The starting design is an antibody Fv that sits across a helix and the neighbouring loops of its target, an antibiotic biosynthesis monooxygenase from Acidisoma. All structures and binding changes here are computed, not measured.

Target sequence: MTKPIDILAVLPLRAGYENDIFAAAMRCALESRKEAGCLMYQPYRSQGDHPKLVFIERWHDESAIAFHENTPHFKAFIAFTEGKLANPPEILRLDEIA

Starting design: VH: EVQLVESGGGLVQPGGSLRLSCVASGFTINDYDMNWVRQAPGKGLEWLSYIRGGSDRKYYADSVKGRFTISRDNAKNSMYLQMNSLRAEDTAVYYCVRRDVVELTGRDFHQFGSWGQGTLVTVSS VL: DIVMTQSPLSLPVTPGEPASISCRSSQSLKSRYGSFLDWYLQKPGQSPQLLIYLASKRYSGVPDRFSGSGSGTDFTLKISRVEAEDVGVYYCMQNLKPYTFGQGTRLEIK

Here is the predicted structure of the unmutated complex.
């Protein structure tokens, strides 16, 4: 059975970088949604005074994620975040509870 | 035993249409990514299209986009390729291919592990 | 599209001798789990059959004289001692973004 891969990525942000990071995340998302293996790719900002950038993603399979991580838009986003995160990202690979 | 049997090939004139069928047995077709791959006589393999298991999400190679349509009928455990606006370069053996799953260290990886025997399409005046 | 280039396109081999087939991709196929590169063999009159996946993993039932290596963009399939049943056309395929095959390498006994 072919199962999609669900990812929750949480990026805590250093103060002062929020708007720049959100803009970069949206640019990455627009390109990511064009990928054949991307089933869903949505950046969110958390509510409150200490916003986090959160990605909710769904991928066709492992090769879809591998392709995504090799794209210029993913690499550009990762490079853009350098020095701007308060803590390392938390990446959760999820199984749907049926 | 997994089996894929293609049918519907034949001789057709340029500009014509043809519908290929693939009947699956030994598995539920809706559970797997199903693909069409073709091979022109004396030439290499060319991937054409897939339909995702469990959904109607489809993808096409640029060479056939807009002319070919992949579909699935779960009640008949079958996949189809509707080919319109056929050209001489579409002459090929057409394979139905299931994207198999191999589990390695708790992760699933997918390969073209199950192939039908192919059906010949000849596009000629 | 990711272009896959094989060499040689024709490979005559004496039985019992080793054979080596090269495959190059126009883009990296690398991931943390290996490279998304498969090898297929199409024997005369048959459908293709999977030999190697993730660049180096032998598919079930494939003899250990077949081995794959390489990472990123450069890949090699080796047959340590060619047997008569190994005759056919070998294809590499990138399995990262639907989906492109190399041109094929015809292995034949000389």
């Amino acid at each position: 059975m072919t199962k999609p891969i669900d990812i929750l990525a949480v990026l805590p942000l250093r103060a002062g970088y929020e708007n720049d990071i959100f803009a970069a995340a949206m640019r990455c998302a627009l390109e990511s949604r064009k990928e054949a293996g991307c089933l869903m790719y949505q950046p969110y900002r958390s509510q409150g005074d200490h916003p986090k950038l959160v990605f909710i993603e769904r991928w066709h399979d492992e090769s879809a994620i591998a392709f995504h991580e090799n794209t210029p838009h993913f690499k550009a986003f990762i490079a853009f975040t350098e020095g701007k995160l308060a803590n390392p990202p938390e990446i959760l690979r999820l199984d749907e509870i049926a | 035993e997994v089996q894929l049997v293609e049918s519907g090939g034949g001789l057709v004139q340029p500009g014509g249409s043809l519908r290929l069928s693939c009947v699956a047995s030994g598995f539920t077709i809706n559970d797997y990514d199903m693909n069409w791959v073709r091979q022109a006589p004396g030439k290499g393999l060319e991937w054409l299209s897939y339909i995702r298991g469990g959904s109607d999400r489809k993808y096409y190679a640029d060479s056939v986009k807009g002319r070919f349509t992949i579909s699935r009928d779960n009640a008949k455990n079958s996949m189809y390729l509707q080919m319109n606006s056929l050209r001489a370069e579409d002459t090929a053996v057409y394979y139905c291919v299931r994207r198999d799953v191999v589990e390695l260290t708790g992760r699933d990886f997918h390969q073209f592990g199950s192939w039908g025997q192919g059906t010949l399409v000849t596009v000629s005046s | 599209d990711i272009v896959m280039t094989q060499s040689p396109l024709s490979l005559p081999v004496t039985p019992g001798e080793p054979a080596s087939i090269s495959c190059r991709s126009s883009q990296s196929l690398k991931s943390r789990y290996g490279s998304f590169l498969d090898w297929y063999l199409q024997k005369p009159g048959q459908s293709p059959q999977l030999l190697i996946y993730l660049a180096s993993k032998r598919y079930s039932g494939v003899p250990d004289r077949f081995s794959g290596s390489g990472s990123g963009t450069d890949f090699t399939l080796k047959i340590s001692r060619v047997e008569a049943e190994d005759v056919g056309v070998y294809y590499c395929m990138q399995n990262l973004k639907p989906y492109t095959f190399g041109q094929g390498t015809r292995l034949e006994i000389k």

Binder residues carry H: or L: for the heavy or light chain, and target residues have no prefix. Numbering is sequential along each chain rather than by an antibody scheme.

The light chain covers the helix, with L:Phe36 against Glu62, Ser63 and Ala66, and L:Leu96 against Ala66 and Phe67. The heavy chain gathers around His60 in the preceding loop and forms salt bridges from H:Arg99 to Asp61 and from H:Arg107 to Glu62.

The H:p.Arg52Phe form of the binder is predicted to grip the target more tightly. In CDR-H2, arginine hydrogen-bonds to the side chain and backbone of His60. Phenylalanine gives up those bonds but lies against both His60 and Leu39, while H:Tyr32 gains contact with Met1. An uncharged side chain may suit this partly nonpolar patch better. The variant becomes the working design.

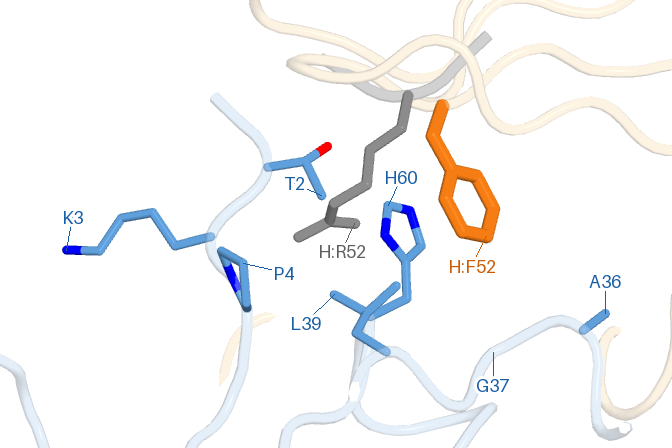
H:p.Arg52Phe near Leu39 and His60, with the old side chain gray, the new one orange and target residues blue. Dashes in these pictures mark polar contacts in a single prediction; only those that persist from model to model count as bonds in the text.

The H:p.Arg99Leu variant is expected to bind far less strongly than the working design. Leucine cannot keep this CDR-H3 arginine's salt bridge to Asp61, and no reliable binding position emerges. The cause could be the lost charge or a change in loop shape. Arginine stays.

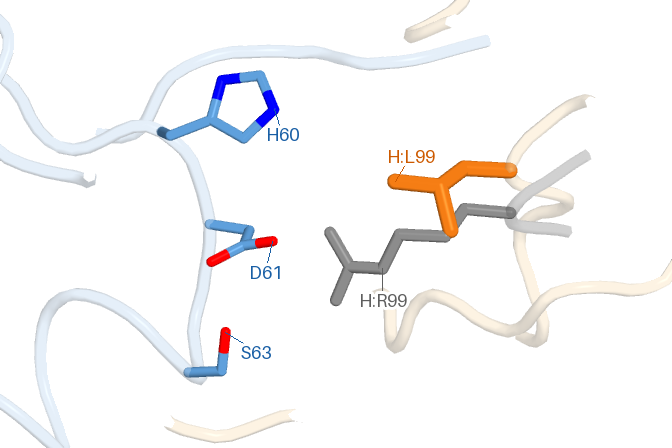
H:p.Arg99Leu with His60, Asp61 and Ser63.

When introduced together, L:p.Lys30Leu + L:p.Asn95Thr severely impair predicted binding. Beforehand, the backbone of L:Lys30 in CDR-L1 bonds to Asn70, and L:Asn95 in CDR-L3 grazes Ser63. The edited binder cannot be placed with confidence, so contacts do not explain the loss. Both edits are dropped.

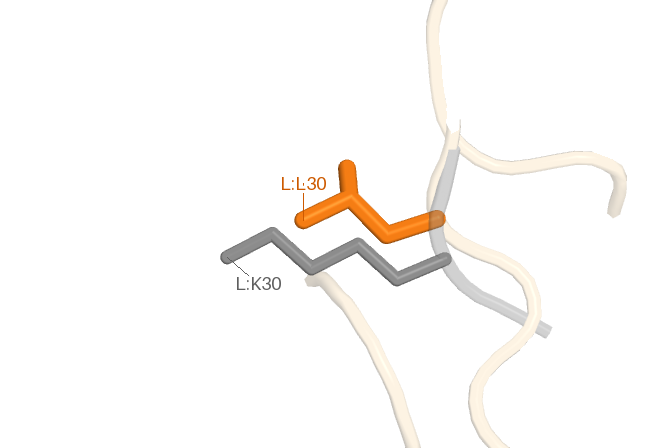
L:p.Lys30Leu, with no target residue close enough to draw.

Set against the working design, H:p.Tyr32Glu + H:p.Asp108Glu binds more weakly in the model. In CDR-H1, H:Glu32 keeps tyrosine's hydrogen bond to the Met1 backbone but loses its packing there, and H:Asp31 lets go of Met1 and Thr2. CDR-H3 position 108 makes only glancing contacts before and after. A looser hold on the target's N-terminus may be responsible, and the pair is discarded.

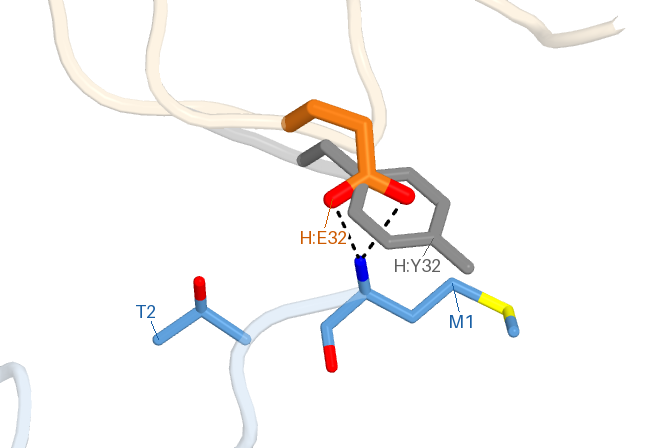
H:p.Tyr32Glu beside Met1 and Thr2.

When H:p.Tyr59Phe goes into the binder, predicted affinity roughly holds. This CDR-H2 ring still rests on Ala36 but loses its hydrogen bond to that residue's backbone, while H:Arg57 gains one. The hydroxyl appears dispensable, perhaps because the arginine compensates. The working design keeps tyrosine.

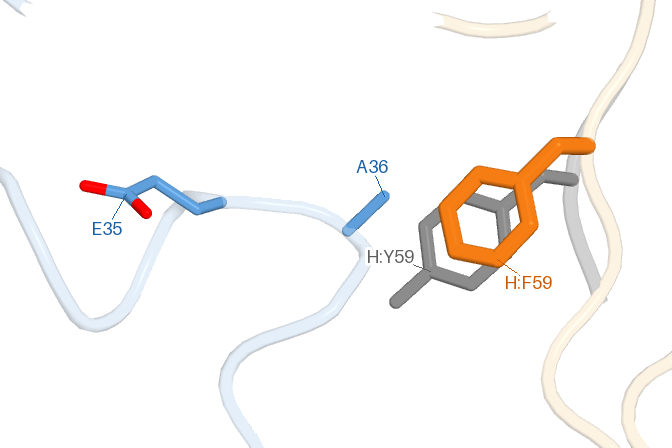
H:p.Tyr59Phe beside Glu35 and Ala36.

For H:p.Asp108Lys + L:p.Leu96Tyr, the computed binding outlook is strongly negative. The original aspartate skims Glu62 and the CDR-L3 leucine covers Ala66 and Phe67, but the variant has no dependable modelled arrangement. Tyrosine might crowd the helix, or the charge reversal might disturb CDR-H3. Neither edit is kept.

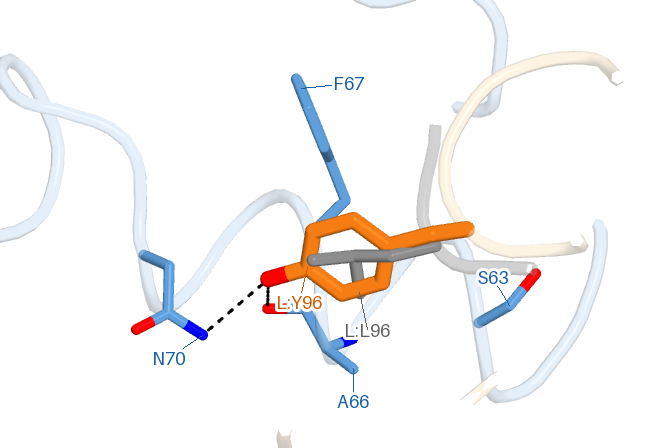
L:p.Leu96Tyr with Ser63, Ala66, Phe67 and Asn70.

The H:p.Gly54Asn + L:p.Leu96Met form grips the target more tightly in the model. Asparagine brushes Thr2 from a CDR-H2 position that had no lasting contact, and methionine covers Ala66 and Phe67 as leucine did. Its flexible, unbranched chain may fit the helix better, though the two contributions cannot be separated. Both edits join the working design.

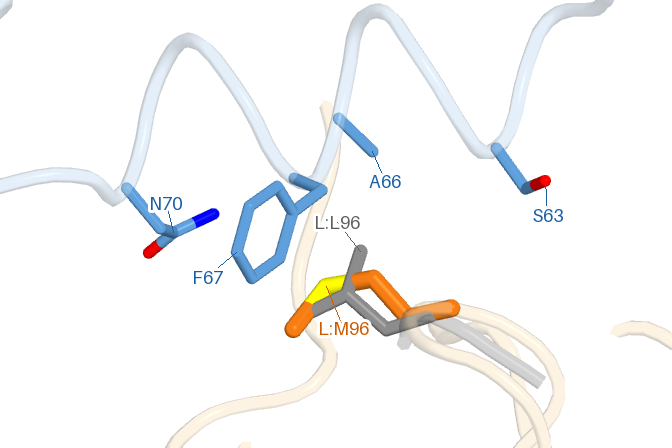
L:p.Leu96Met with Ser63, Ala66, Phe67 and Asn70.

The H:p.Phe52Arg + H:p.Arg107Pro variant is predicted to bind much less strongly. The restored H:Arg52 touches Leu39 and bonds to His60. In CDR-H3, proline rests against Glu62 but forfeits the salt bridge to it and the contact with Arg93. That loss, or a stiffened loop, plausibly adds to the cost of undoing an earlier gain. The variant is set aside.

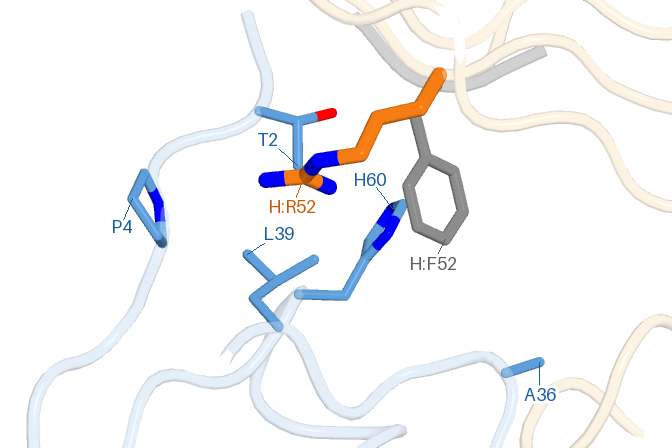
H:p.Phe52Arg among Thr2, Pro4, Ala36, Leu39 and His60.

Introducing H:p.Asn30Asp has little effect on predicted binding. Neither side chain at this CDR-H1 position steadily meets the target, which may be why the added charge is tolerated. Elsewhere, L:Tyr33 loses contact with Glu62. The edit is not carried forward.

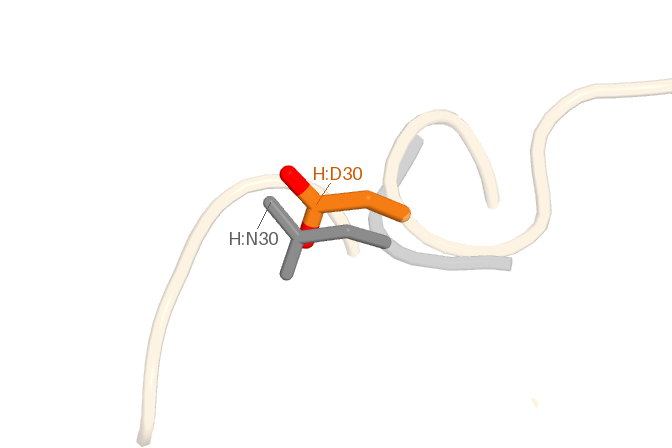
H:p.Asn30Asp, with no target residue near enough to show.

Compared with the working design, H:p.Phe52Gln + L:p.Lys97Ala is expected to bind about the same. Glutamine preserves the packing on Leu39 and His60, whereas alanine in CDR-L3 retains little of lysine's contact with Phe67. H:Tyr50 gains a hydrogen bond to Ala36 and the light chain engages Ser63 more closely, perhaps offsetting the loss of the H:Arg99 salt bridge. Position 52 apparently need not be aromatic in this setting. The working design is unchanged.

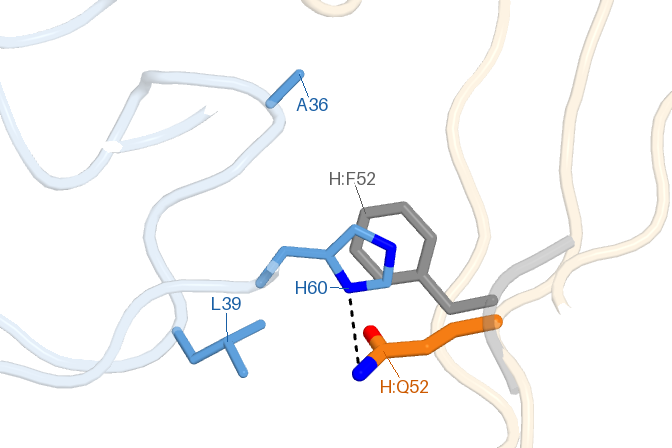
H:p.Phe52Gln with Ala36, Leu39 and His60.

With L:p.Phe36His in the binder, computed affinity falls sharply. The CDR-L1 phenylalanine spans Glu62, Ser63 and Ala66. Histidine keeps the latter two and adds a hydrogen bond to Ser63, but leaves Glu62. Burying a polar ring means stripping away its water, and the new bond seems a poor exchange for broad nonpolar cover. Phenylalanine stays.

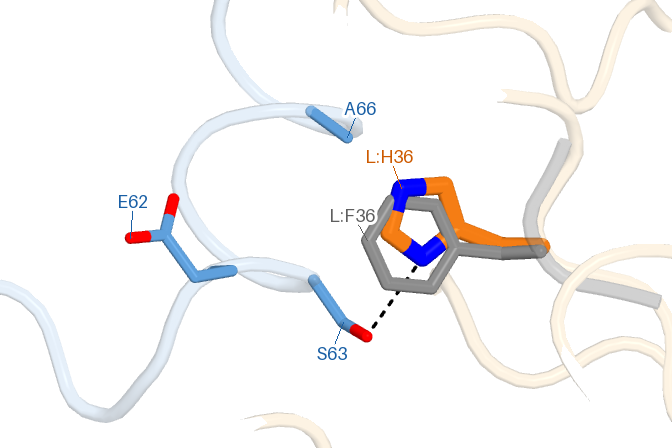
L:p.Phe36His against Glu62, Ser63 and Ala66.

The predicted outlook for H:p.Val101Ile is about neutral. Valine in CDR-H3 only grazes Met1 and Thr2, while the longer isoleucine settles against Met1. A little extra contact with a presumably mobile chain end may be worth little, and the edit is left out.

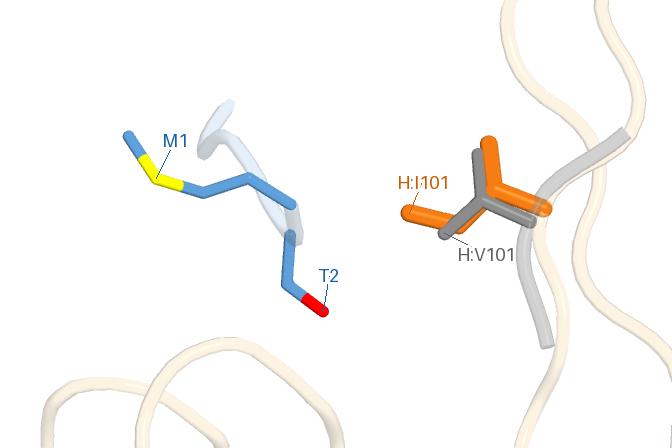
H:p.Val101Ile beside Met1 and Thr2.

The H:p.Ser55Gly + L:p.Lys97Leu form is predicted to grip more tightly. Lysine lay against Phe67, but leucine meets His60, and the binder shifts on the target. H:Asp31 moves its backbone hydrogen bond from Thr2 to Met1, and H:Asp33 gains bonds to Thr2. CDR-H2 position 55 has no steady contact either way, though glycine could help the loop adjust. The gain may come from the reseating as a whole, and both edits are adopted.

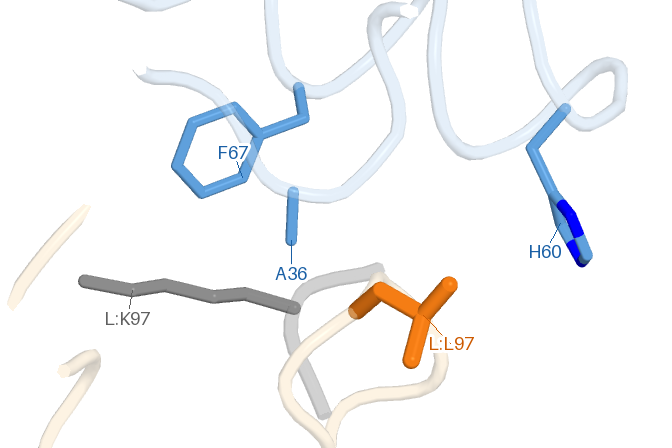
L:p.Lys97Leu with Ala36, His60 and Phe67.

The L:p.Met96Leu + L:p.Leu97Ile variant is expected to bind far less strongly. Position 96 still covers Ser63, Ala66 and Phe67, but position 97 moves from His60 to Ala36. H:Asp31 returns to Thr2, and H:Asp33 loses its bonds there. Since hydrophobicity hardly changes, side-chain shape in CDR-L3 seems to influence how both chains sit. The pair is rejected.

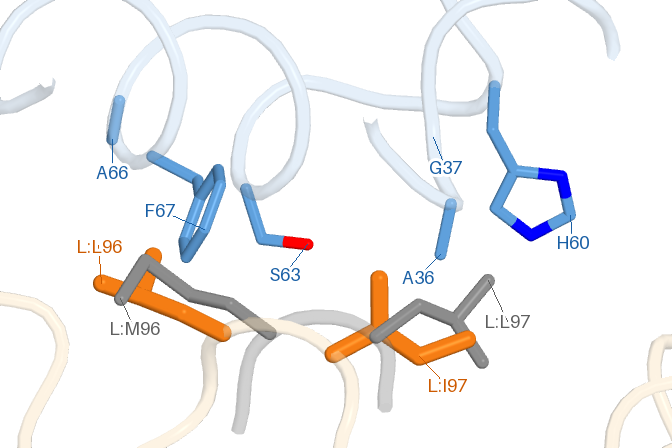
L:p.Met96Leu + L:p.Leu97Ile with Ala36, His60, Ser63, Ala66 and Phe67.

When introduced into the working design, L:p.Leu97Arg + L:p.Tyr99Phe greatly impair modelled binding. Arginine keeps contact with His60, hydrogen-bonds to it and to Ser63, and forms a salt bridge with Asp61. Nearby in CDR-L3, phenylalanine loses tyrosine's faint touch on His60, and the bonds from H:Asp33 to Thr2 again disappear. The new polar contacts may not repay the burial of a charge, though the missing hydroxyl could also matter. Neither edit is retained.

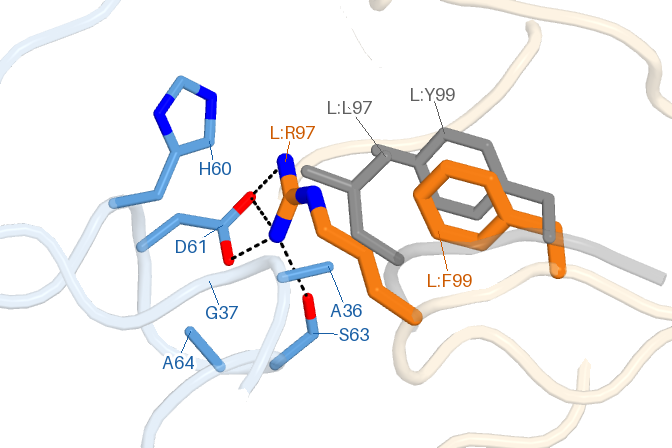
L:p.Leu97Arg + L:p.Tyr99Phe with Ala36, His60, Asp61 and Ser63.

The best design overall carries H:p.Arg52Phe + H:p.Gly54Asn + H:p.Ser55Gly + L:p.Leu96Met + L:p.Lys97Leu. It is predicted to bind far better than the starting design, with moderate confidence in the modelled interface.

Final design: VH: EVQLVESGGGLVQPGGSLRLSCVASGFTINDYDMNWVRQAPGKGLEWLSYIFGNGDRKYYADSVKGRFTISRDNAKNSMYLQMNSLRAEDTAVYYCVRRDVVELTGRDFHQFGSWGQGTLVTVSS VL: DIVMTQSPLSLPVTPGEPASISCRSSQSLKSRYGSFLDWYLQKPGQSPQLLIYLASKRYSGVPDRFSGSGSGTDFTLKISRVEAEDVGVYYCMQNMLPYTFGQGTRLEIK

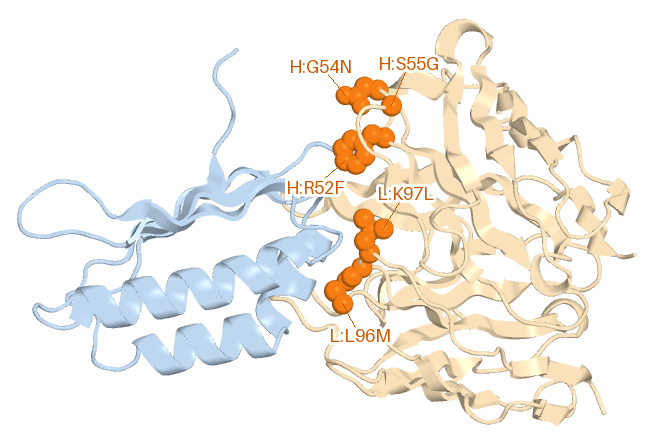
The final complex, with the target pale blue, the binder pale orange and side chains that differ from the start as orange spheres.

Against this target, the predictions favor nonpolar cover for the helix, with a phenyl ring at L:Phe36 and a flexible chain at L:Met96. Around His60 they favor uncharged packing from H:Phe52 and L:Leu97, although only the edit at position 52 shows a benefit in isolation. Polar contacts complete the preferred interface: H:Asp31 and H:Asp33 hold the N-terminus, and H:Arg107 pairs with Glu62. Arginine is also much preferred to leucine at heavy position 99, even though its salt bridge does not persist.

The predictions disfavor histidine at light position 36. On the less certain evidence of paired edits, they also argue against proline at heavy 107, glutamate at heavy 32, tyrosine at light 96, and isoleucine or arginine at light 97. On this surface, they generally favor keeping a well-fitted nonpolar side chain over trading it for another hydrogen bond or salt bridge.